# Reshaping a nanobody against a Haliotis glycine N-acyltransferase-like protein

The target, which may be one domain of the full protein: MFLIPLRPIPEGFKMTGLKPEQAAVVNSLWKYNDDKHSEIYIQDIIGKLPSCCLYDADGAMVGFALNYHYGAVGMLHVLAEHRGKGYAKVIMSHLASLCLQQCDEVFVLPDEENVASIKLHEDIGFKQVPDSKRVALVVE

The starting nanobody: EVQLVESGGGLVQTGDSLRLSCAASGSTFSNSLAAWFRQAPGKQRELVARVEGPYSYGYADFAKVRFTISRDTAKQTVYLQMSSLRPEDTAVYYCAVVYRYAAYWGQGTQVTVSS

Here is the predicted structure of the unmutated complex.
Amino acid sequence: MFLIPLRPIPEGFKMTGLKPEQAAVVNSLWKYNDDKHSEIYIQDIIGKLPSCCLYDADGAMVGFALNYHYGAVGMLHVLAEHRGKGYAKVIMSHLASLCLQQCDEVFVLPDEENVASIKLHEDIGFKQVPDSKRVALVVE
Amino acid sequence: EVQLVESGGGLVQTGDSLRLSCAASGSTFSNSLAAWFRQAPGKQRELVARVEGPYSYGYADFAKVRFTISRDTAKQTVYLQMSSLRPEDTAVYYCAVVYRYAAYWGQGTQVTVSS
């Protein structure tokens, strides 16, 4: 099994799973939410599947990512004041590592125009799937 | 442990303004994500507004023009200023804060807007 290189959690920061009571907040930050079904869905997957939420030394949320029911990881969000500091890679590398403990592969399905997301995932070891109808990246 | 208390709701008329307050006790949330949600009878809870940091805010489409979220860190209080209220704004309004690995929710405050 090939392990994803973990990006180190900054000193004083803590990474945990999301909790179901955070679902409404997570939903409000998700760009594709529909407000009616997406909060319920997010609560359900938080309760059943791996997730990562990073907190700074003061206990404030930095960002998070989740595993979708169909096996992709995503819903990656870093709060605005924490962007540009590499925290997205920290969060995603740890979530992917957790998922690889239970699955042979982990994949992401970014929008094809989201060059920053594609590059971010390549930087932590995901590789684009050749000849796919939509952009998909996989790590094993 | 953080406890949140909403206040400032009530019965008002169409066109009125209200300011809702969400006061924290027992801890600080000055850098924490805070949000207002609302739930009308028979409907699902929906975001009204959130503050993520000193200069980062989000609003639901219905709130973008008429409502303003703000934070007073000295008072550990988050506000929702509501202007030009309409009957469809009638709901229980809830405050939420994410701090120290959990989300904390207030009990809600009722806003009722009459025609």
């Amino acid at each position: 099994m090939f392990l994803i290189p973990l990006r180190p959690i900054p000193e004083g920061f803590k990474m945990t799973g999301l909790k179901p009571e955070q679902a409404a907040v997570v939903n409000s930050l998700w760009k594709y939410n529909d407000d009616k079904h997406s909060e319920i869905y997010i609560q359900d997957i938080i309760g059943k599947l791996p997730s990562c939420c990073l907190y700074d030394a003061d206990g404030a949320m930095v960002g998070f990512a989740l595993n979708y029911h169909y096996g992709a990881v995503g819903m990656l969000h870093v709060l605005a004041e924490h962007r540009g500091k590499g925290y997205a890679k920290v969060i995603m590398s740890h979530l992917a590592s957790l998922c690889l403990q239970q699955c042979d592969e982990v994949f992401v399905l970014p929008d094809e125009e989201n060059v920053a997301s594609i590059k971010l995932h390549e930087d932590i070891g995901f590789k684009q799937v050749p000849d796919s109808k939509r952009v998909a990246l996989v790590v094993e | 442990e953080v406890q949140l208390v909403e206040s400032g709701g009530g019965l008002v008329q169409t066109g009125d303004s209200l300011r809702l307050s969400c006061a924290a006790s027992g801890s600080t949330f000055s850098n924490s994500l805070a949000a207002w949600f609302r739930q009308a009878p028979g409907k699902q809870r929906e975001l009204v507004a959130r503050v993520e940091g000193p200069y980062s805010y989000g609003y639901a489409d219905f709130a973008k023009v008429r409502f303003t979220i703000s934070r007073d860190t000295a008072k550990q209080t988050v506000y929702l200023q509501m202007s030009s209220l309409r009957p469809e704004d009638t709901a229980v309004y809830y405050c939420a804060v994410v701090y120290r690995y959990a989300a904390y929710w207030g009990q809600g405050t009722q806003v009722t807007v009459s025609s």

The site centres on a helical stretch of the target carrying E21, Q22, A24, V25, S28 and L29. Around it lie strand residues K14, T16 and Y55, loop residues such as K19, D58 to M61 and L79, and helical A80, E81 and E39. The nanobody meets this surface with its three CDR loops and part of its framework. Numbering is sequential along each chain and follows no antibody scheme.

Nothing here is measured: all structures and effects on binding are a model's predictions. Each round makes replacements in the parent, the best design so far.

## Round 1: S to H at position 32

The binder's S32, in CDR1, only grazes target A60. What does a histidine do here?

The variant is predicted to bind better and becomes the parent. H32 packs against target A60 and hydrogen bonds to the backbone of target D58. The longer polar side chain probably spans a gap that serine cannot.

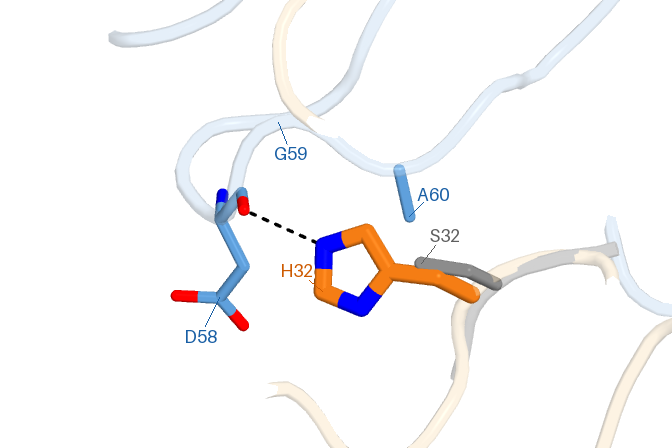
S to H at position 32, with the old side chain gray, the new one orange and target D58, G59 and A60 blue. Each close-up shows one of several predicted models, with close polar atoms joined by dashes; a bond that most other predictions lack is treated as absent in the text.

## Round 2: L to I at position 33 and P to A at position 54

In the binder, L33 of CDR1 rests on target V25 and L79, while P54 of CDR2 has marginal contact with target E81. How do isoleucine and alanine fare together?

The pair ranks far lower and is dropped. The model finds no reliable pose, so there are no new contacts to read. Isoleucine's branch near the backbone may fit poorly, or alanine may loosen CDR2, but the two effects cannot be separated.

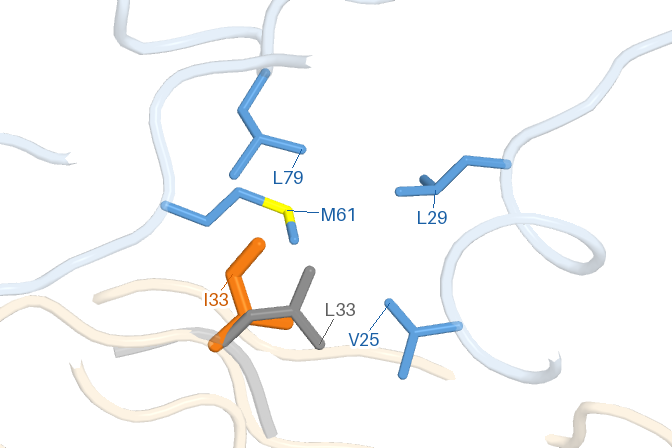
L to I at position 33, overlaid on the parent's pose, with target V25, L29, M61 and L79.

## Round 3: V to I at position 98

The binder's V98, in CDR3, lies against target V25 and M61. What comes of one extra carbon?

It is expected to enhance affinity and is carried forward. I98 keeps both partners, and the binder's P54 now packs on target E81. Isoleucine plausibly fills this hydrophobic patch more fully while keeping valine's branched shape.

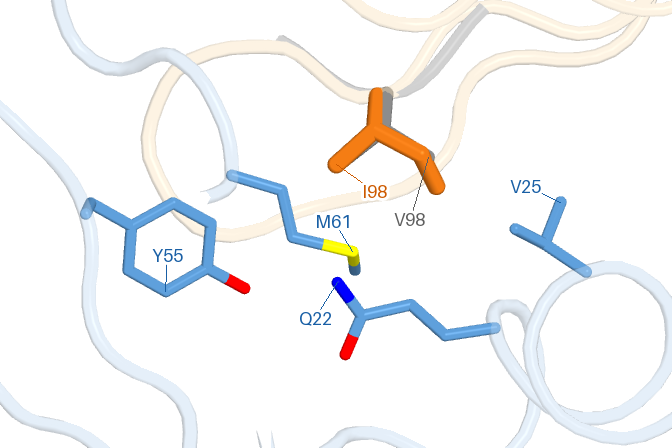
V to I at position 98, with target Q22, V25, Y55 and M61.

## Round 4: P to R at position 54

The binder's P54 sits against the acidic E81 of the target. How does a positive side chain fare there?

This variant is predicted to bind far worse, and proline stays. No dependable pose emerges. Opposite charges alone are evidently not enough in this parent, and the contacts leave the loss unexplained.

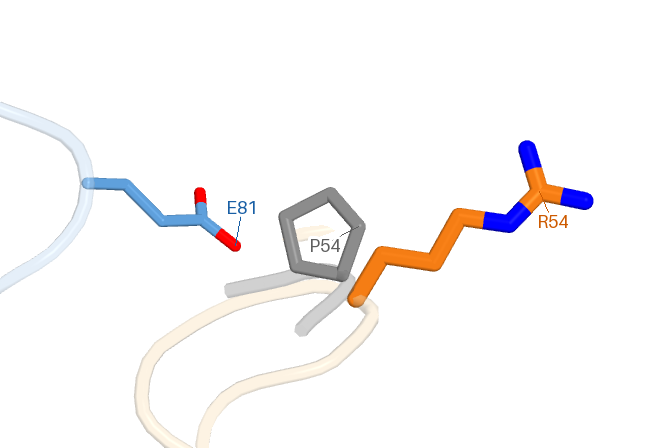
P to R at position 54, with target E81.

## Round 5: N to G at position 31

The binder's N31, in CDR1, just brushes target A60. What happens without its side chain?

The replacement is predicted to be harmful and is not kept. G31 still brushes A60, but the binder's H32 stops packing on target D58, and its S56 on target E81. Glycine's flexibility may unsettle the neighbouring residues.

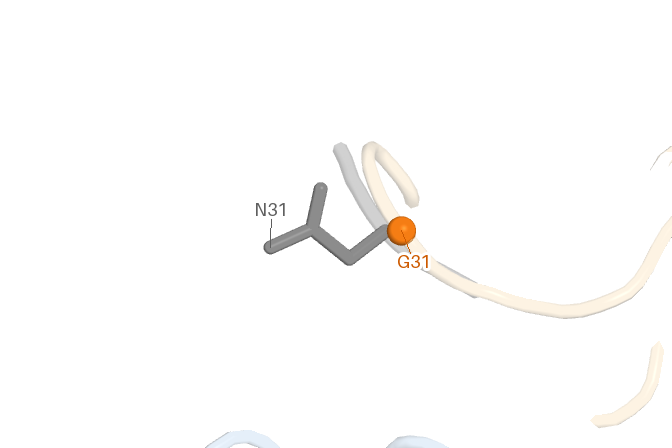
Close-up of N to G at position 31.

## Round 6: Y to S at position 55

The binder's own Y55, in CDR2, hydrogen bonds through its backbone to target E81. Does swapping the ring for a small hydroxyl group matter?

The change is predicted to be harmless but no help, so the parent stands. S55 makes no lasting contact with the target, which suggests that neither the ring nor that bond contributes much here.

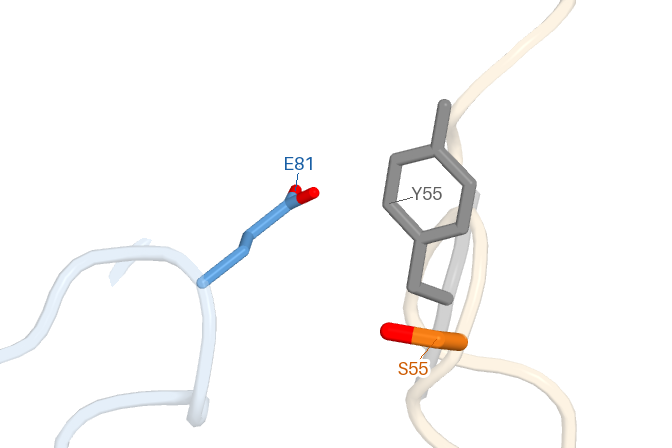
Y to S at binder position 55, with target E81.

## Round 7: R to S at position 50

The binder's R50, in CDR2, hydrogen bonds to the backbone of target S28 and packs on target L29. What does a short polar residue do in its place?

It is expected to reduce affinity sharply, so arginine remains. The model cannot place the variant with confidence. Serine is probably too short to supply either the hydrogen bond or the packing.

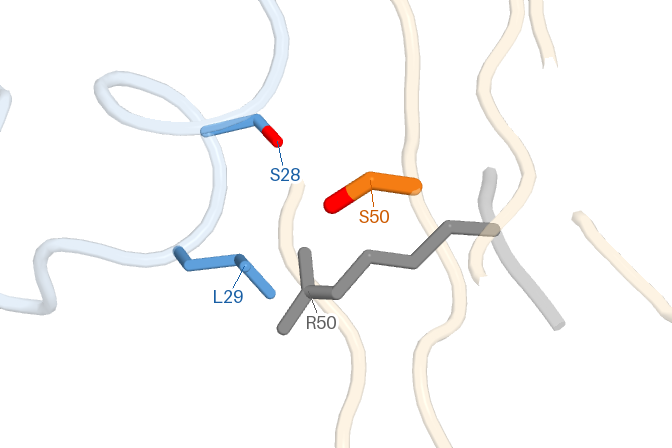
R to S at position 50, with target S28 and L29.

## Round 8: A to L at position 102

The binder's A102, in CDR3, lightly touches target Q22 and Y55. What is the effect of a larger hydrophobic side chain?

The variant ranks far lower and is set aside. Its pose is uncertain, but a reasonable inference is that leucine crowds a spot where the loop runs close to the target.

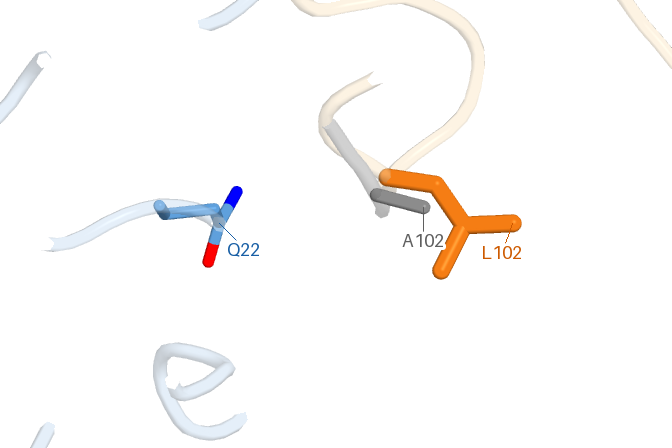
A to L at position 102, with target Q22.

## Round 9: Y to S at position 55 and A to G at position 102

The binder's Y55 has its backbone bond to target E81, and its A102 skims target Q22 and Y55. What if both shrink?

Together they are predicted to bind better, and both enter the parent. S55 hydrogen bonds to target E81 through backbone and side chain. G102 makes a backbone hydrogen bond to target Q22, and the binder's I98 now packs on Q22 too.

Serine alone was neutral in this same parent, which points toward glycine letting CDR3 settle closer. Glycine is not tested alone, however, and the gain may need both.

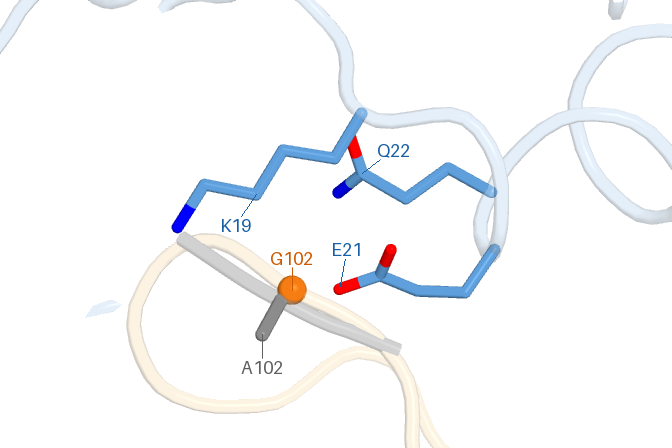
A to G at position 102, with target K19, E21 and Q22.

## Round 10: Y to P at position 101

The binder's Y101, in CDR3, packs on target K14 and Y55, and its backbone bonds to target K19. How does a compact, rigid proline compare?

Proline is expected to enhance affinity and joins the parent. P101 packs on target T16 and K19, with a backbone hydrogen bond to target Y55. The binder's R100 takes over the packing on target K14 and Y55, although its A103 loses contact with target Q22. Proline may steady the loop while making room for the arginine.

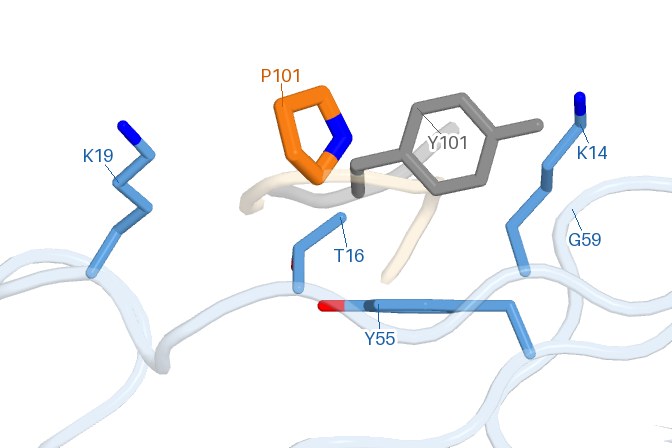
Y to P at position 101, with target K14, T16, K19, Y55 and G59.

## Round 11: Y to K at position 99

The binder's Y99, in CDR3, leans on target G59, next to the acidic D58. What does lysine change?

Predicted binding stays about level, and tyrosine is retained. K99 also packs on G59 but forms no salt bridge, while the binder's P101 loses target T16. Either a ring or a long carbon chain seems able to make this contact.

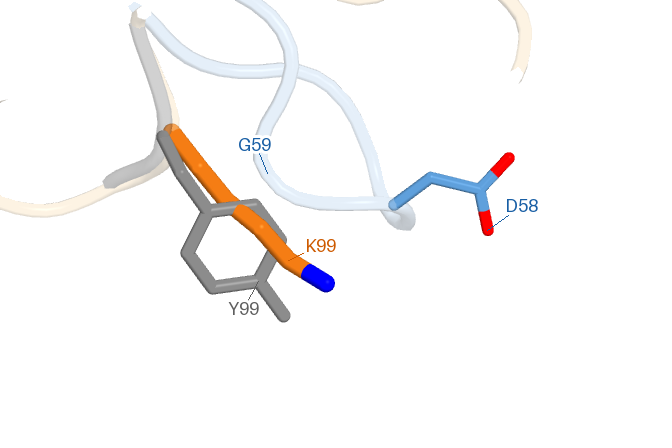
Y to K at position 99, with target D58 and G59.

## Round 12: S to T at position 56

The binder's S56, in CDR2, sits at the fringe of target A80 and E81. Does an added methyl group make a difference?

The variant ranks about the same and is not adopted. T56 hydrogen bonds to target E81, but the binder's E52 no longer packs on target L79. The gain and loss may cancel, or both may be minor.

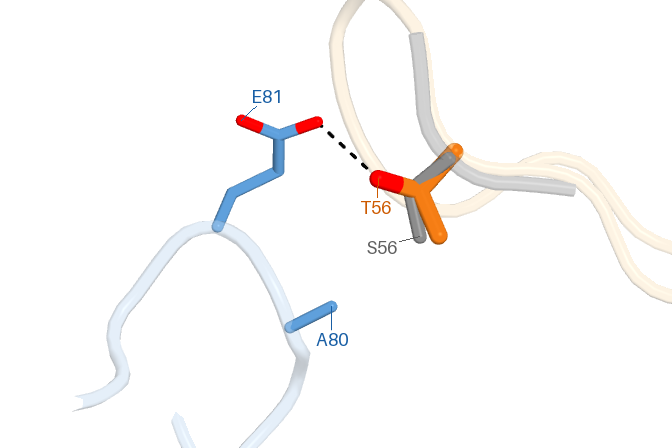
S to T at position 56, with target A80 and E81.

## Round 13: P to R at position 54

In the current parent, the binder's P54 only grazes target E81. What does arginine do in this setting?

This time it is predicted to be harmless, though without benefit, so proline stays. R54 bonds to E81 through its backbone, with no salt bridge, and the binder's E52 loses target L79. The replacements at binder positions 55, 101 and 102 since round 4 may have made the design more tolerant. An outcome can depend on the parent.

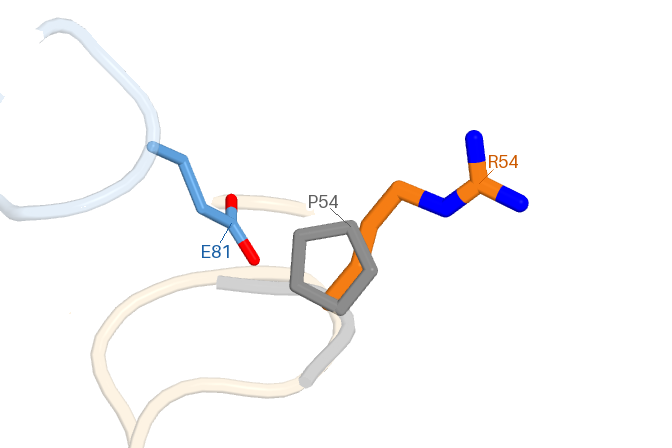
P to R at position 54, with target E81.

## Round 14: S to G at position 30 and S to T at position 56

The binder's S30, in CDR1, has no regular target partner, and its S56 skims target A80 and E81. How do the two replacements combine?

Expected affinity hardly moves, and neither is kept. G30 has no lasting contact either, T56 only brushes target A80, and the binder's E52 again loses target L79. The threonine bond seen in round 12 is absent, suggesting that it is a marginal one.

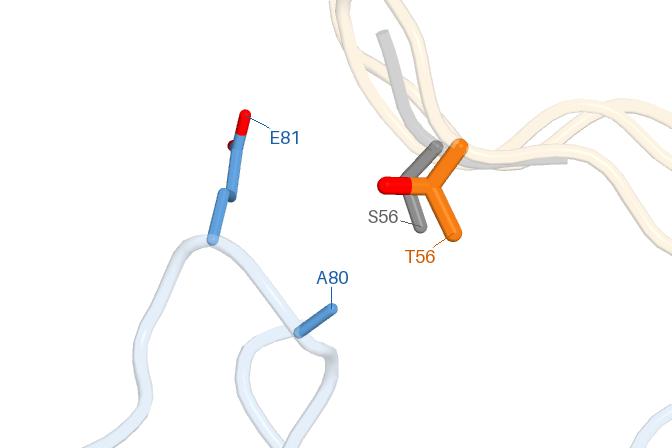
S to T at position 56, with target A80 and E81.

## Round 15: G to L at position 102

The backbone of the binder's G102 hydrogen bonds to target Q22. How does leucine fare in the remodelled CDR3?

It is predicted to bind far worse, so glycine remains. L102 packs on target K19 but lacks the bond to Q22, which the binder's P101 backbone and A103 now contact instead. Bulk seems to push the loop into a poorer arrangement, consistent with round 8.

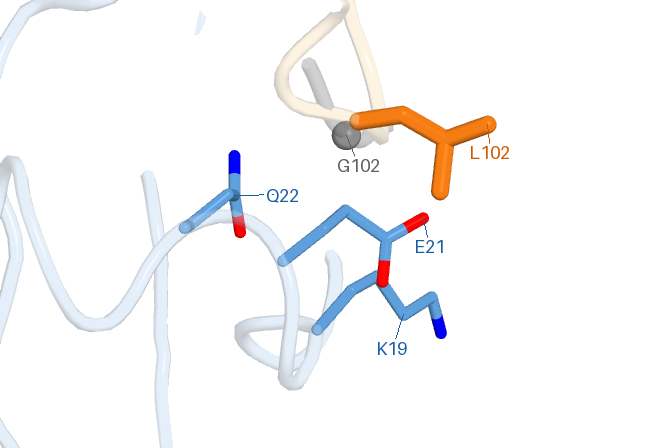
G to L at position 102, with target K19, E21 and Q22.

## Round 16: G to N at position 53

The binder's G53, in CDR2, makes only faint contact with target E81. What does a polar side chain do here?

The variant ranks lower and is discarded. N53 packs on E81, so the contacts do not explain the decline. The loop may need a backbone shape that glycine adopts more easily.

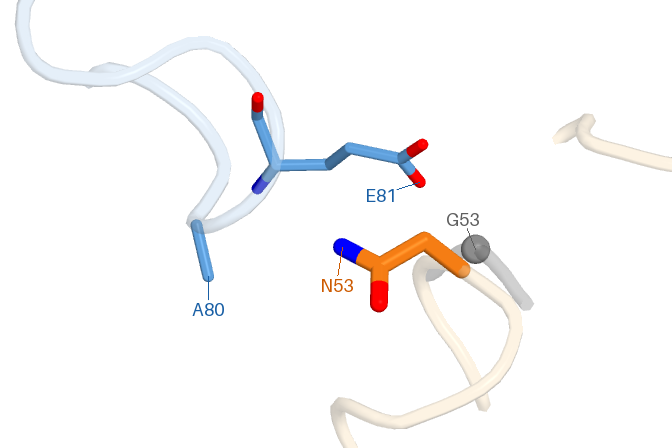
G to N at position 53, with target A80 and E81.

## The final design

The best design overall comes from round 10: EVQLVESGGGLVQTGDSLRLSCAASGSTFSNHLAAWFRQAPGKQRELVARVEGPSSYGYADFAKVRFTISRDTAKQTVYLQMSSLRPEDTAVYYCAVIYRPGAYWGQGTQVTVSS

It carries S to H at position 32, Y to S at position 55, V to I at position 98, Y to P at position 101 and A to G at position 102. It is predicted to bind far better than the start, with a confidently modelled interface.

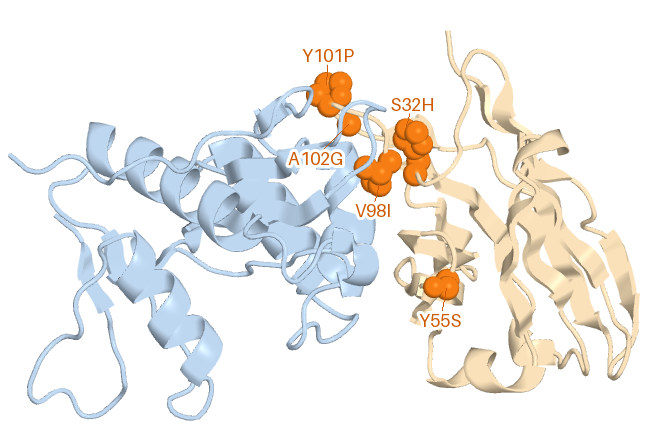
The whole final complex, with the target pale blue, the binder pale orange and the side chains that differ from the start as orange spheres.

## What this target wants from a binder

The predictions favor hydrophobic cover around target V25, supplied by the binder's L33, F37 and I98, with isoleucine preferred to valine at 98. They also favor polar side chains long enough to reach the target's backbone: H32 for target D58 and R50 for target S28. The untested framework residues add packing, a salt bridge from R45 to target E39 and a hydrogen bond from W105 to the backbone of target E21.

In CDR3, the favored arrangement is R100, P101 and G102, whose backbones bond to target G59, Y55 and Q22 respectively. Binder positions 30, 55, 56 and 99 appear to tolerate the alternatives tried.

The predictions argue against bulk at binder position 102, a short side chain at 50, glycine at 31, asparagine at 53, and I33 combined with A54. Arginine at 54 is at best neutral, and extra contact with target E81 does not by itself improve predicted binding.